Client: What is the target, and where is the site?

Consultant: It is a DUF3006 domain-containing protein from Eubacteriales, possibly just one domain of it. The site spans a strand surface with exposed acidic residues and a helix bearing aromatic and polar side chains. All structures and binding effects here are calculated estimates that experiments would have to confirm.

Client: The target sequence is MDEFFVVDRVENNIAVLECPDGKFLNVEVDSLPFKVREGNVLLKQSDGTFTLSNDEEKKRKAQAYSLQEKIFGNR

The starting nanobody is QVQLQESGGGLVQPGGSLRLSCAASGRRLSTAFVSWFRQAPGKEREFVATAAGSDGSTFYADSVQGRFTVSRDNAKNTVYLQMNSLKPEDTAVYYCAILAILASPGVYAYWGQGTQVTVSS

Folding the sequences together gives this model.
């Protein structure tokens, strides 16, 4: 989904976001209406604002774990 | 840009131990799924182990289970592969790689250049 961003790190009031194209974007923490930490997934709305997407974060984490279980899993 | 650098490879006798390091720049590893791969001459690259996310979950190939341990040092932005009870069959170039989250989900997007491990008498 081209609208999702992942918080890579938070440094000196800057949240560094991984973009859908693999590049990185700096956003001031104070410009966000919610707290962020490493690993959070943000959804960019049609009006250009961000929301925190706990559901998408959980989904992507679950998908990554499922892949590991398939690769290394029960025989 | 995101870069991975493996280190710690070398020549070791059977039964010996080595610890490999995978240091990253340009991206945090703290929540990443970082996998170790290896490739012996004339063979396909195979999965060895994964350090998964921030919850400490780990995964191992059957051939290394009980002998190898993955771990993570978030302060150094580094993942380790501790290899004990090494066998000649463990001889390979070892690579670390990061599982992509956004672009090309399920594909390993960032790779190190590899470090050689040779187990020989």
């Amino acid at each position: 989904m081209d609208e999702f961003f992942v918080v890579d790190r938070v440094e000196n009031n800057i949240a560094v976001l991984e973009c859908p194209d693999g590049k990185f974007l700096n956003v001031e923490v104070d410009s966000l209406p919610f707290k962020v930490r490493e690993g959070n997934v943000l959804l960019k709305q049609s009006d250009g604002t961000f929301t925190l997407s706990n559901d998408e974060e959980k989904k992507r984490k679950a998908q990554a774990y499922s892949l590991q279980e398939k690769i290394f899993g029960n025989r | 840009q995101v870069q991975l650098q493996e280190s710690g490879g070398g020549l070791v006798q059977p039964g010996g131990s080595l610890r490999l390091s995978c240091a990253a720049s340009g991206r945090r590893l703290s929540t990443a799924f970082v996998s170790w791969f290896r490739q012996a001459p004339g063979k396909e690259r195979e999965f060895v182990a994964t350090a998964a996310g921030s919850d400490g979950s780990t995964f191992y190939a059957d051939s290394v289970q009980g002998r190898f341990t993955v771990s993570r040092d978030n302060a150094k932005n580094t993942v380790y592969l501790q290899m004990n009870s090494l066998k000649p069959e463990d001889t390979a170039v070892y690579y670390c790689a990061i599982l992509a989250i956004l672009a090309s989900p399920g594909v390993y997007a960032y790779w190190g250049q590899g470090t050689q491990v040779t187990v020989s008498s």

Both are numbered sequentially, without an antibody scheme. Each step changes the parent, the best design so far. What about binder arginine 27 to lysine, phenylalanine 33 to leucine and aspartate 55 to leucine?

Consultant: Together they are predicted to be strongly deleterious. In CDR1, Lys27 keeps the salt bridge to target Asp8 and adds Glu18 but leaves Phe24, while Leu33 retains target Gln68 but loses Ala64 and Tyr65. In CDR2, Leu55 trades a hydrogen bond to target Tyr65 for contact with Lys61 and Ala64. The binder shifts, and its weakened hold on the helix may outweigh the gains.

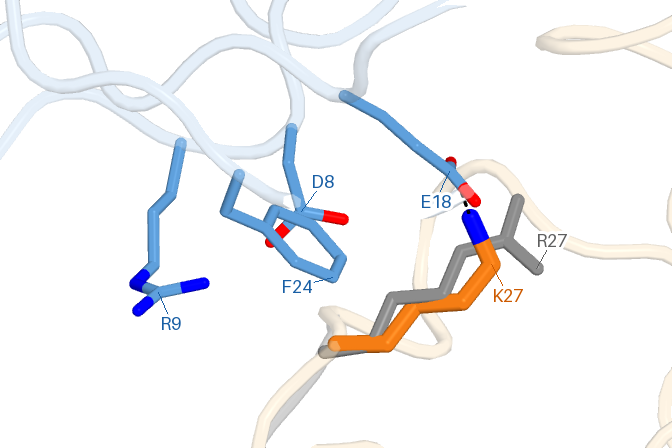
Arginine 27 to lysine near target Asp8, Glu18 and Phe24, with the old side chain gray, the new one orange and target residues blue. Throughout, dashed lines are the polar contacts of just the one model drawn; the text counts only contacts that most of the models share.

Client: And phenylalanine 33 to leucine, leucine 102 to proline and tyrosine 108 to phenylalanine?

Consultant: This set is predicted to be strongly deleterious, with no reliable placement of the binder. In the parent's CDR3, Leu102 lies against target Phe4, Val6 and Glu18 through Pro20, and Tyr108 hydrogen-bonds to target Gln68. Proline restricts the backbone and phenylalanine lacks the hydroxyl, but their effects cannot be separated from the change at 33.

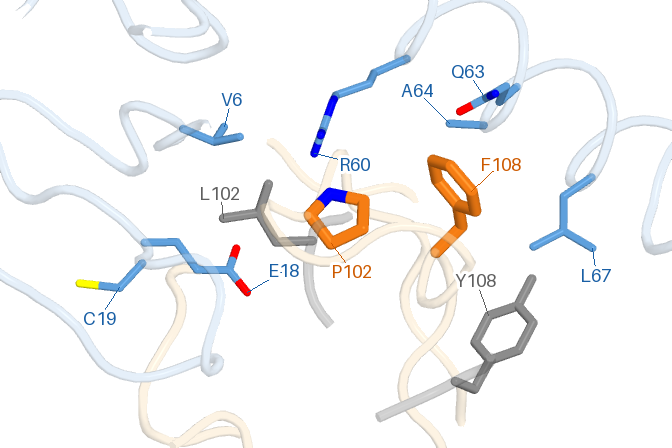
Leucine 102 to proline and tyrosine 108 to phenylalanine, with target Val6, Glu18, Arg60 and Leu67.

Client: How about arginine 27 to tryptophan, alanine 103 to isoleucine and tyrosine 108 to glutamine?

Consultant: The prediction is strongly deleterious, and the binding arrangement becomes uncertain. Tryptophan cannot form Arg27's salt bridge to target Asp8, and glutamine may be too short to replace Tyr108. Binder Ala103 has no consistent target contact to lose.

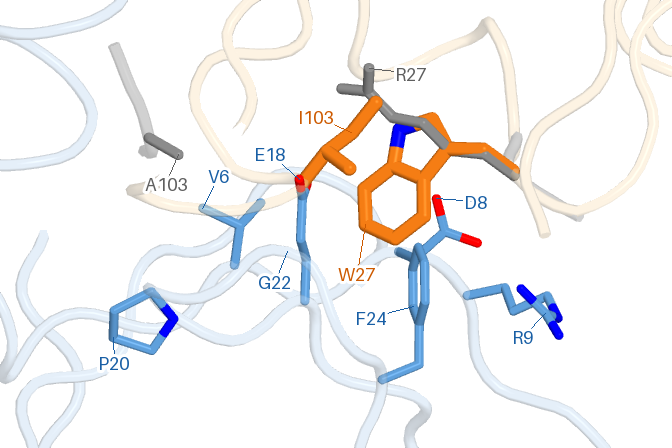
Arginine 27 to tryptophan and alanine 103 to isoleucine, overlaid on the parent's pose near target Val6, Asp8 and Phe24.

Client: What does glycine 26 to proline do?

Consultant: It is predicted to be deleterious. Binder Gly26 only grazes the target, whereas Pro26 rests against target Phe24 and makes a backbone hydrogen bond to Arg9. However, binder Arg28 loses its salt bridge to target Glu38, so stiffening CDR1 may cost more than the new contacts return.

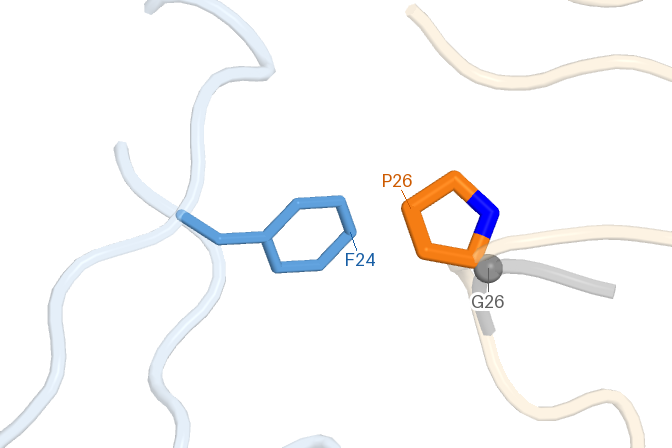
Glycine 26 to proline beside target Phe24.

Client: Suppose we combine threonine 31 to arginine, phenylalanine 33 to leucine and alanine 103 to tryptophan?

Consultant: That is predicted to be strongly deleterious, leaving no dependable model of the complex. Binder Thr31 sits against target Glu38 and Gly39. Arginine might suit the acid, yet it and tryptophan both need much more room. Leu33 recurs in these poor results, but never alone.

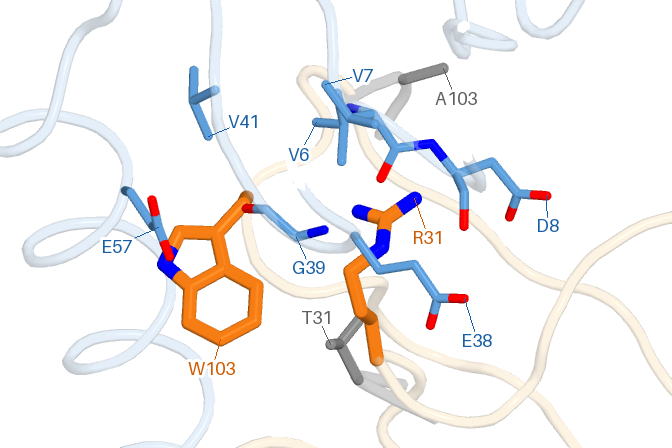
Threonine 31 to arginine and alanine 103 to tryptophan, overlaid on the parent's pose near target Val6, Glu38 and Gly39.

Client: What of arginine 28 to glutamate, alanine 52 to phenylalanine and leucine 102 to valine?

Consultant: A strongly deleterious effect is predicted, with the binder's position unresolved. Binder Arg28 lies along target Asp8 and Arg9 and pairs with Glu38, so reversing its charge could cause repulsion. Phenylalanine may also crowd target Tyr65, which binder Ala52 already touches, and valine shortens the reach of position 102.

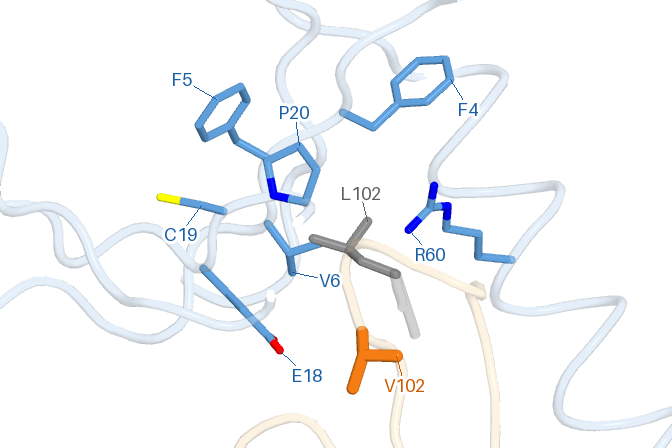
Leucine 102 to valine among target Phe4, Val6, Glu18 and Pro20.

Client: And tyrosine 108 to glutamate by itself?

Consultant: It is predicted to be strongly deleterious, and no clear binding mode emerges. Tyrosine carries its hydroxyl to target Gln68 on a rigid ring. Glutamate can accept hydrogen bonds, but being shorter and charged, it probably fits this helix face poorly.

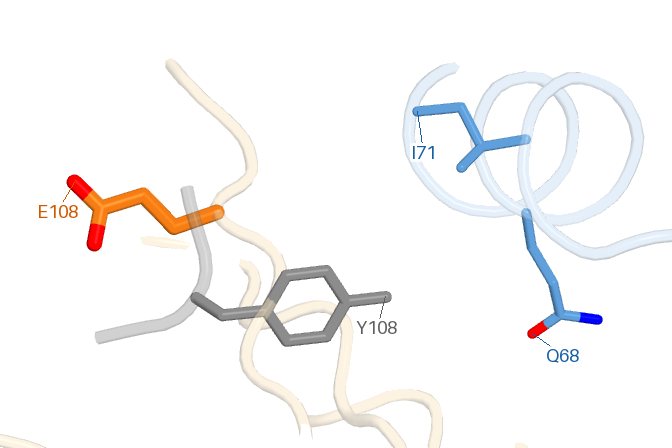
Tyrosine 108 to glutamate near target Gln68 and Ile71.

Client: How do arginine 28 to glutamate, threonine 50 to aspartate and isoleucine 101 to glutamine fare?

Consultant: They are predicted to be strongly deleterious, and the placement is unreliable. Binder Thr50 nestles against target Gln68 and hydrogen-bonds to it, while binder Ile101 covers target Val6 and bonds to Arg60 through the backbone. Added charge and polarity may suit neither spot, though the reversal at 28 could equally be responsible.

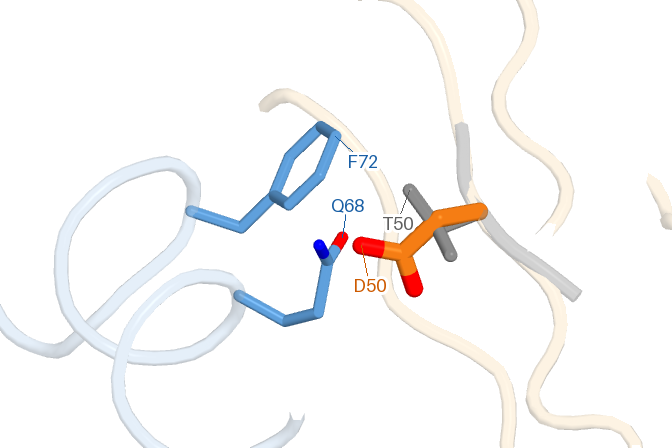
Threonine 50 to aspartate, overlaid on the parent's pose near target Gln68 and Phe72.

Client: What about arginine 28 to leucine, threonine 50 to aspartate and aspartate 55 to glutamate?

Consultant: Here the prediction is strongly deleterious, without a trustworthy arrangement. Leucine cannot pair with target Glu38, Asp50 may bury a charge, and the longer Glu55 might misalign the hydrogen bond to target Tyr65. No single cause is isolated.

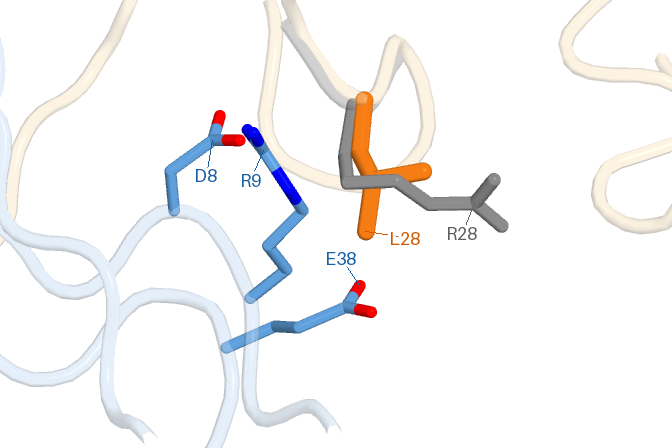
Arginine 28 to leucine, overlaid on the parent's pose near target Asp8, Arg9 and Glu38.

Client: And arginine 27 to glycine alone?

Consultant: That change is predicted to be strongly deleterious, leaving the binder without a settled position. Glycine removes both the charge that pairs with target Asp8 and the long side chain resting on Phe24, and it may loosen CDR1. This suggests that Arg27 is an anchor.

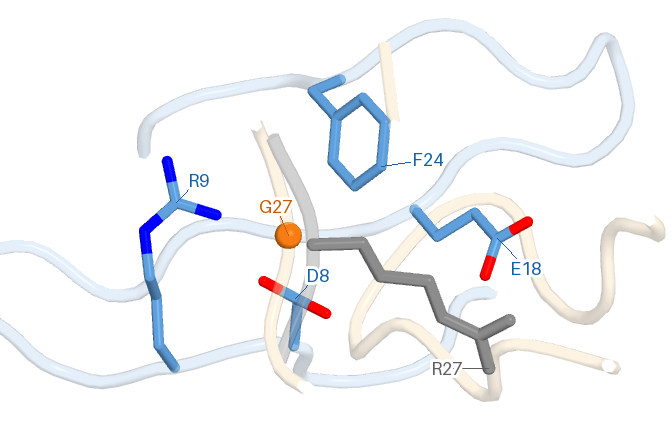
Arginine 27 to glycine, overlaid on the parent's pose near target Asp8, Glu18 and Phe24.

Client: What happens with threonine 31 to lysine, phenylalanine 33 to histidine and leucine 99 to tyrosine?

Consultant: The combination is predicted to be strongly deleterious, with no convincing docked arrangement. Binder Phe33 and Leu99 form a hydrophobic patch against target Ala64, Tyr65 and Leu67. A polar histidine and a bulkier tyrosine could spoil that fit, although Lys31 may contribute.

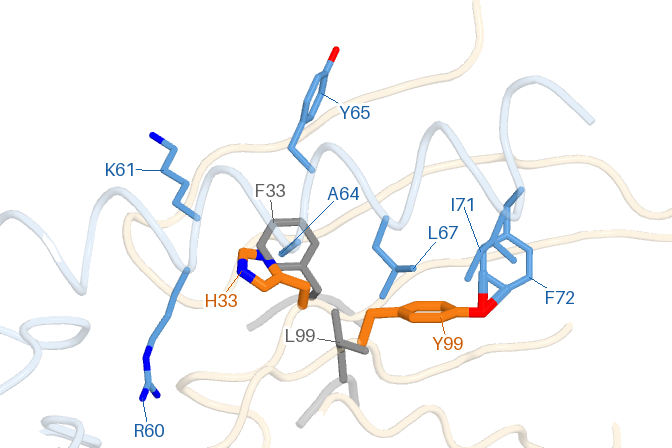
Phenylalanine 33 to histidine and leucine 99 to tyrosine near target Ala64, Tyr65 and Leu67.

Client: And glycine 26 to glutamine, aspartate 55 to valine and tyrosine 110 to serine?

Consultant: These are predicted to be strongly deleterious, and the interface is uncertain. Valine cannot keep Asp55's hydrogen bond to target Tyr65. Binder Gly26 and Tyr110 only brush the target, so contacts say little about their part.

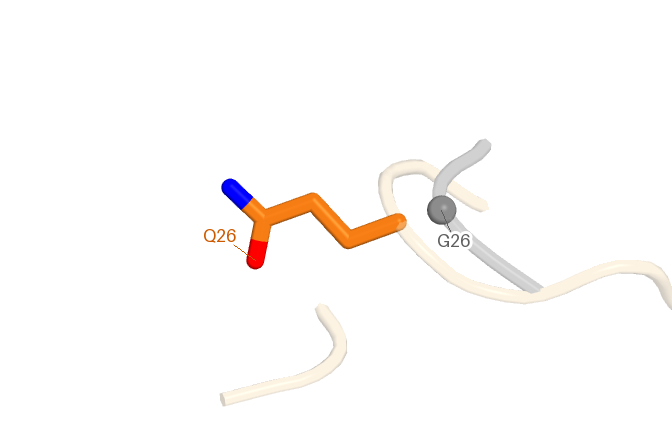
Glycine 26 to glutamine, with no target residue close enough to be drawn.

Client: How does threonine 50 to tryptophan do?

Consultant: On its own it is predicted to be strongly deleterious, with no reliable binding mode. The space where Thr50 meets target Gln68, near Phe72, probably suits a small polar side chain and cannot hold an indole ring.

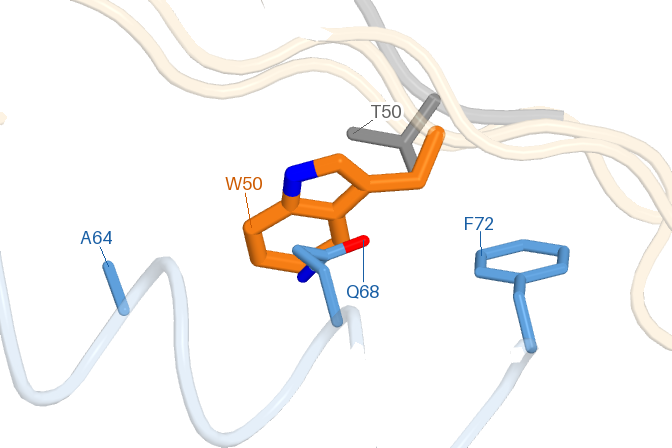
Threonine 50 to tryptophan, overlaid on the parent's pose near target Ala64, Gln68 and Phe72.

Client: What about serine 57 to histidine?

Consultant: It is predicted to be beneficial, so this design becomes the parent. In CDR2, Ser57 simply touches target Tyr65. Histidine keeps that contact and adds a hydrogen bond to the same residue, which plausibly explains the gain.

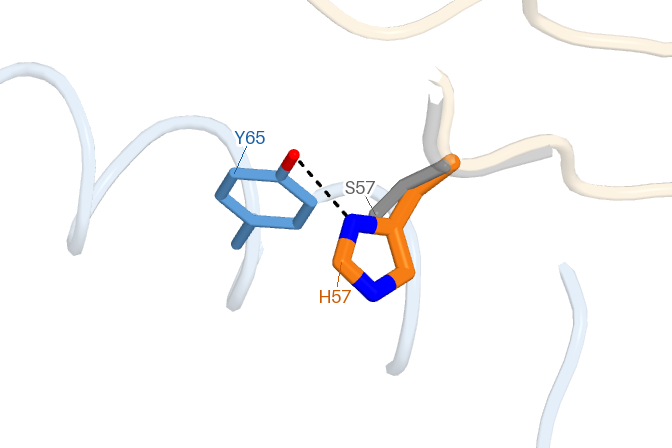
Serine 57 to histidine beside target Tyr65.

Client: Then histidine 57 to alanine, leucine 102 to threonine and glycine 106 to proline?

Consultant: Together they are predicted to be beneficial, and all are carried forward. Ala57 hardly reaches target Tyr65, so the histidine's bond is dispensable in this combination. Thr102 keeps target Val6, Glu18 and Cys19, gives up Phe4, Phe5 and Pro20, and gains a backbone hydrogen bond to Arg60. Where Gly106 only skimmed target Leu67, Pro106 sits against Gln63 and Ala64.

Binder Ser104 also gains a hydrogen bond to target Gln63, and binder Ile101 and Tyr110 settle against target Arg60 and Glu18 respectively, though binder Phe59 loses target Glu69. A stiffer, better seated CDR3 may explain the result, but no change can be credited alone.

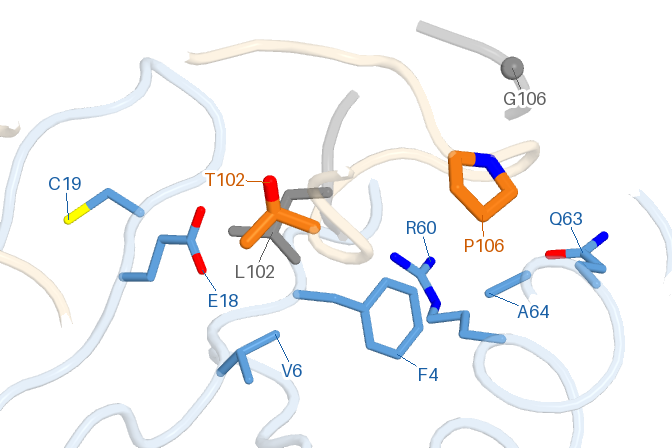
Leucine 102 to threonine and glycine 106 to proline near target Val6, Glu18, Arg60, Gln63 and Ala64.

Client: And tyrosine 108 to arginine?

Consultant: The predicted effect is deleterious, so the parent stays. Arg108 loses the hydrogen bond to target Gln68 and finds no steady partner. The binder shifts, bringing its Leu99 onto target Gln68 and its Ala103 onto Glu18, while its Arg27 leaves Asp8 and Phe24. Tyr108 may therefore help orient the whole interface.

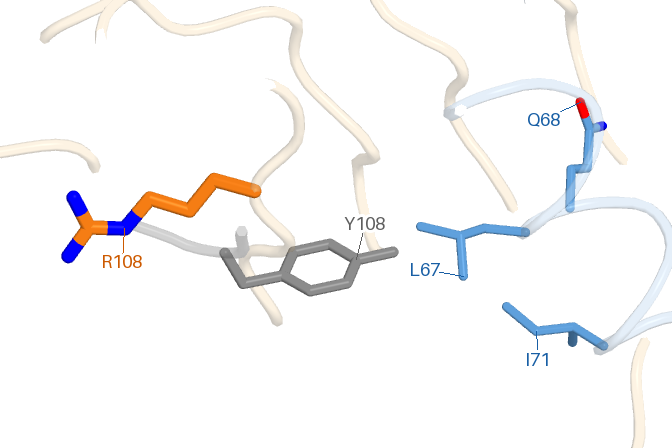
Tyrosine 108 to arginine near target Leu67, Gln68 and Ile71.

Client: Which design is best overall?

Consultant: The one with Ala57, Thr102 and Pro106, which is predicted to improve on the start and has a confidently modelled interface.

Its sequence is QVQLQESGGGLVQPGGSLRLSCAASGRRLSTAFVSWFRQAPGKEREFVATAAGSDGATFYADSVQGRFTVSRDNAKNTVYLQMNSLKPEDTAVYYCAILAITASPPVYAYWGQGTQVTVSS

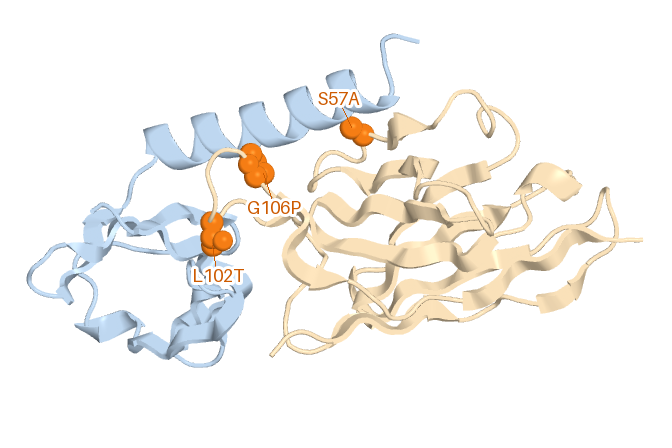
The whole final complex, with the target pale blue, the binder pale orange and side chains differing from the start as orange spheres.

Client: So what does this target want from a binder?

Consultant: The predictions favor holding both the strands and the helix. Single changes support a long, positive arginine at binder 27 for target Asp8 and Phe24, and a small polar threonine at 50 and a tyrosine at 108 for target Gln68. In CDR3 they favor Thr102 with Pro106, tested only together and alongside Ala57.

Contacts also suggest keeping binder Phe33, Phe47, Phe59 and Leu99 as a hydrophobic surface against the helix, Ile101 over target Val6, Asp55 bonding to target Tyr65, and Arg28 along target Asp8 and Arg9, though none is tested alone. The predictions disfavor proline at binder 26, stripping the side chain from 27, a bulky ring at 50, and glutamate or arginine at 108.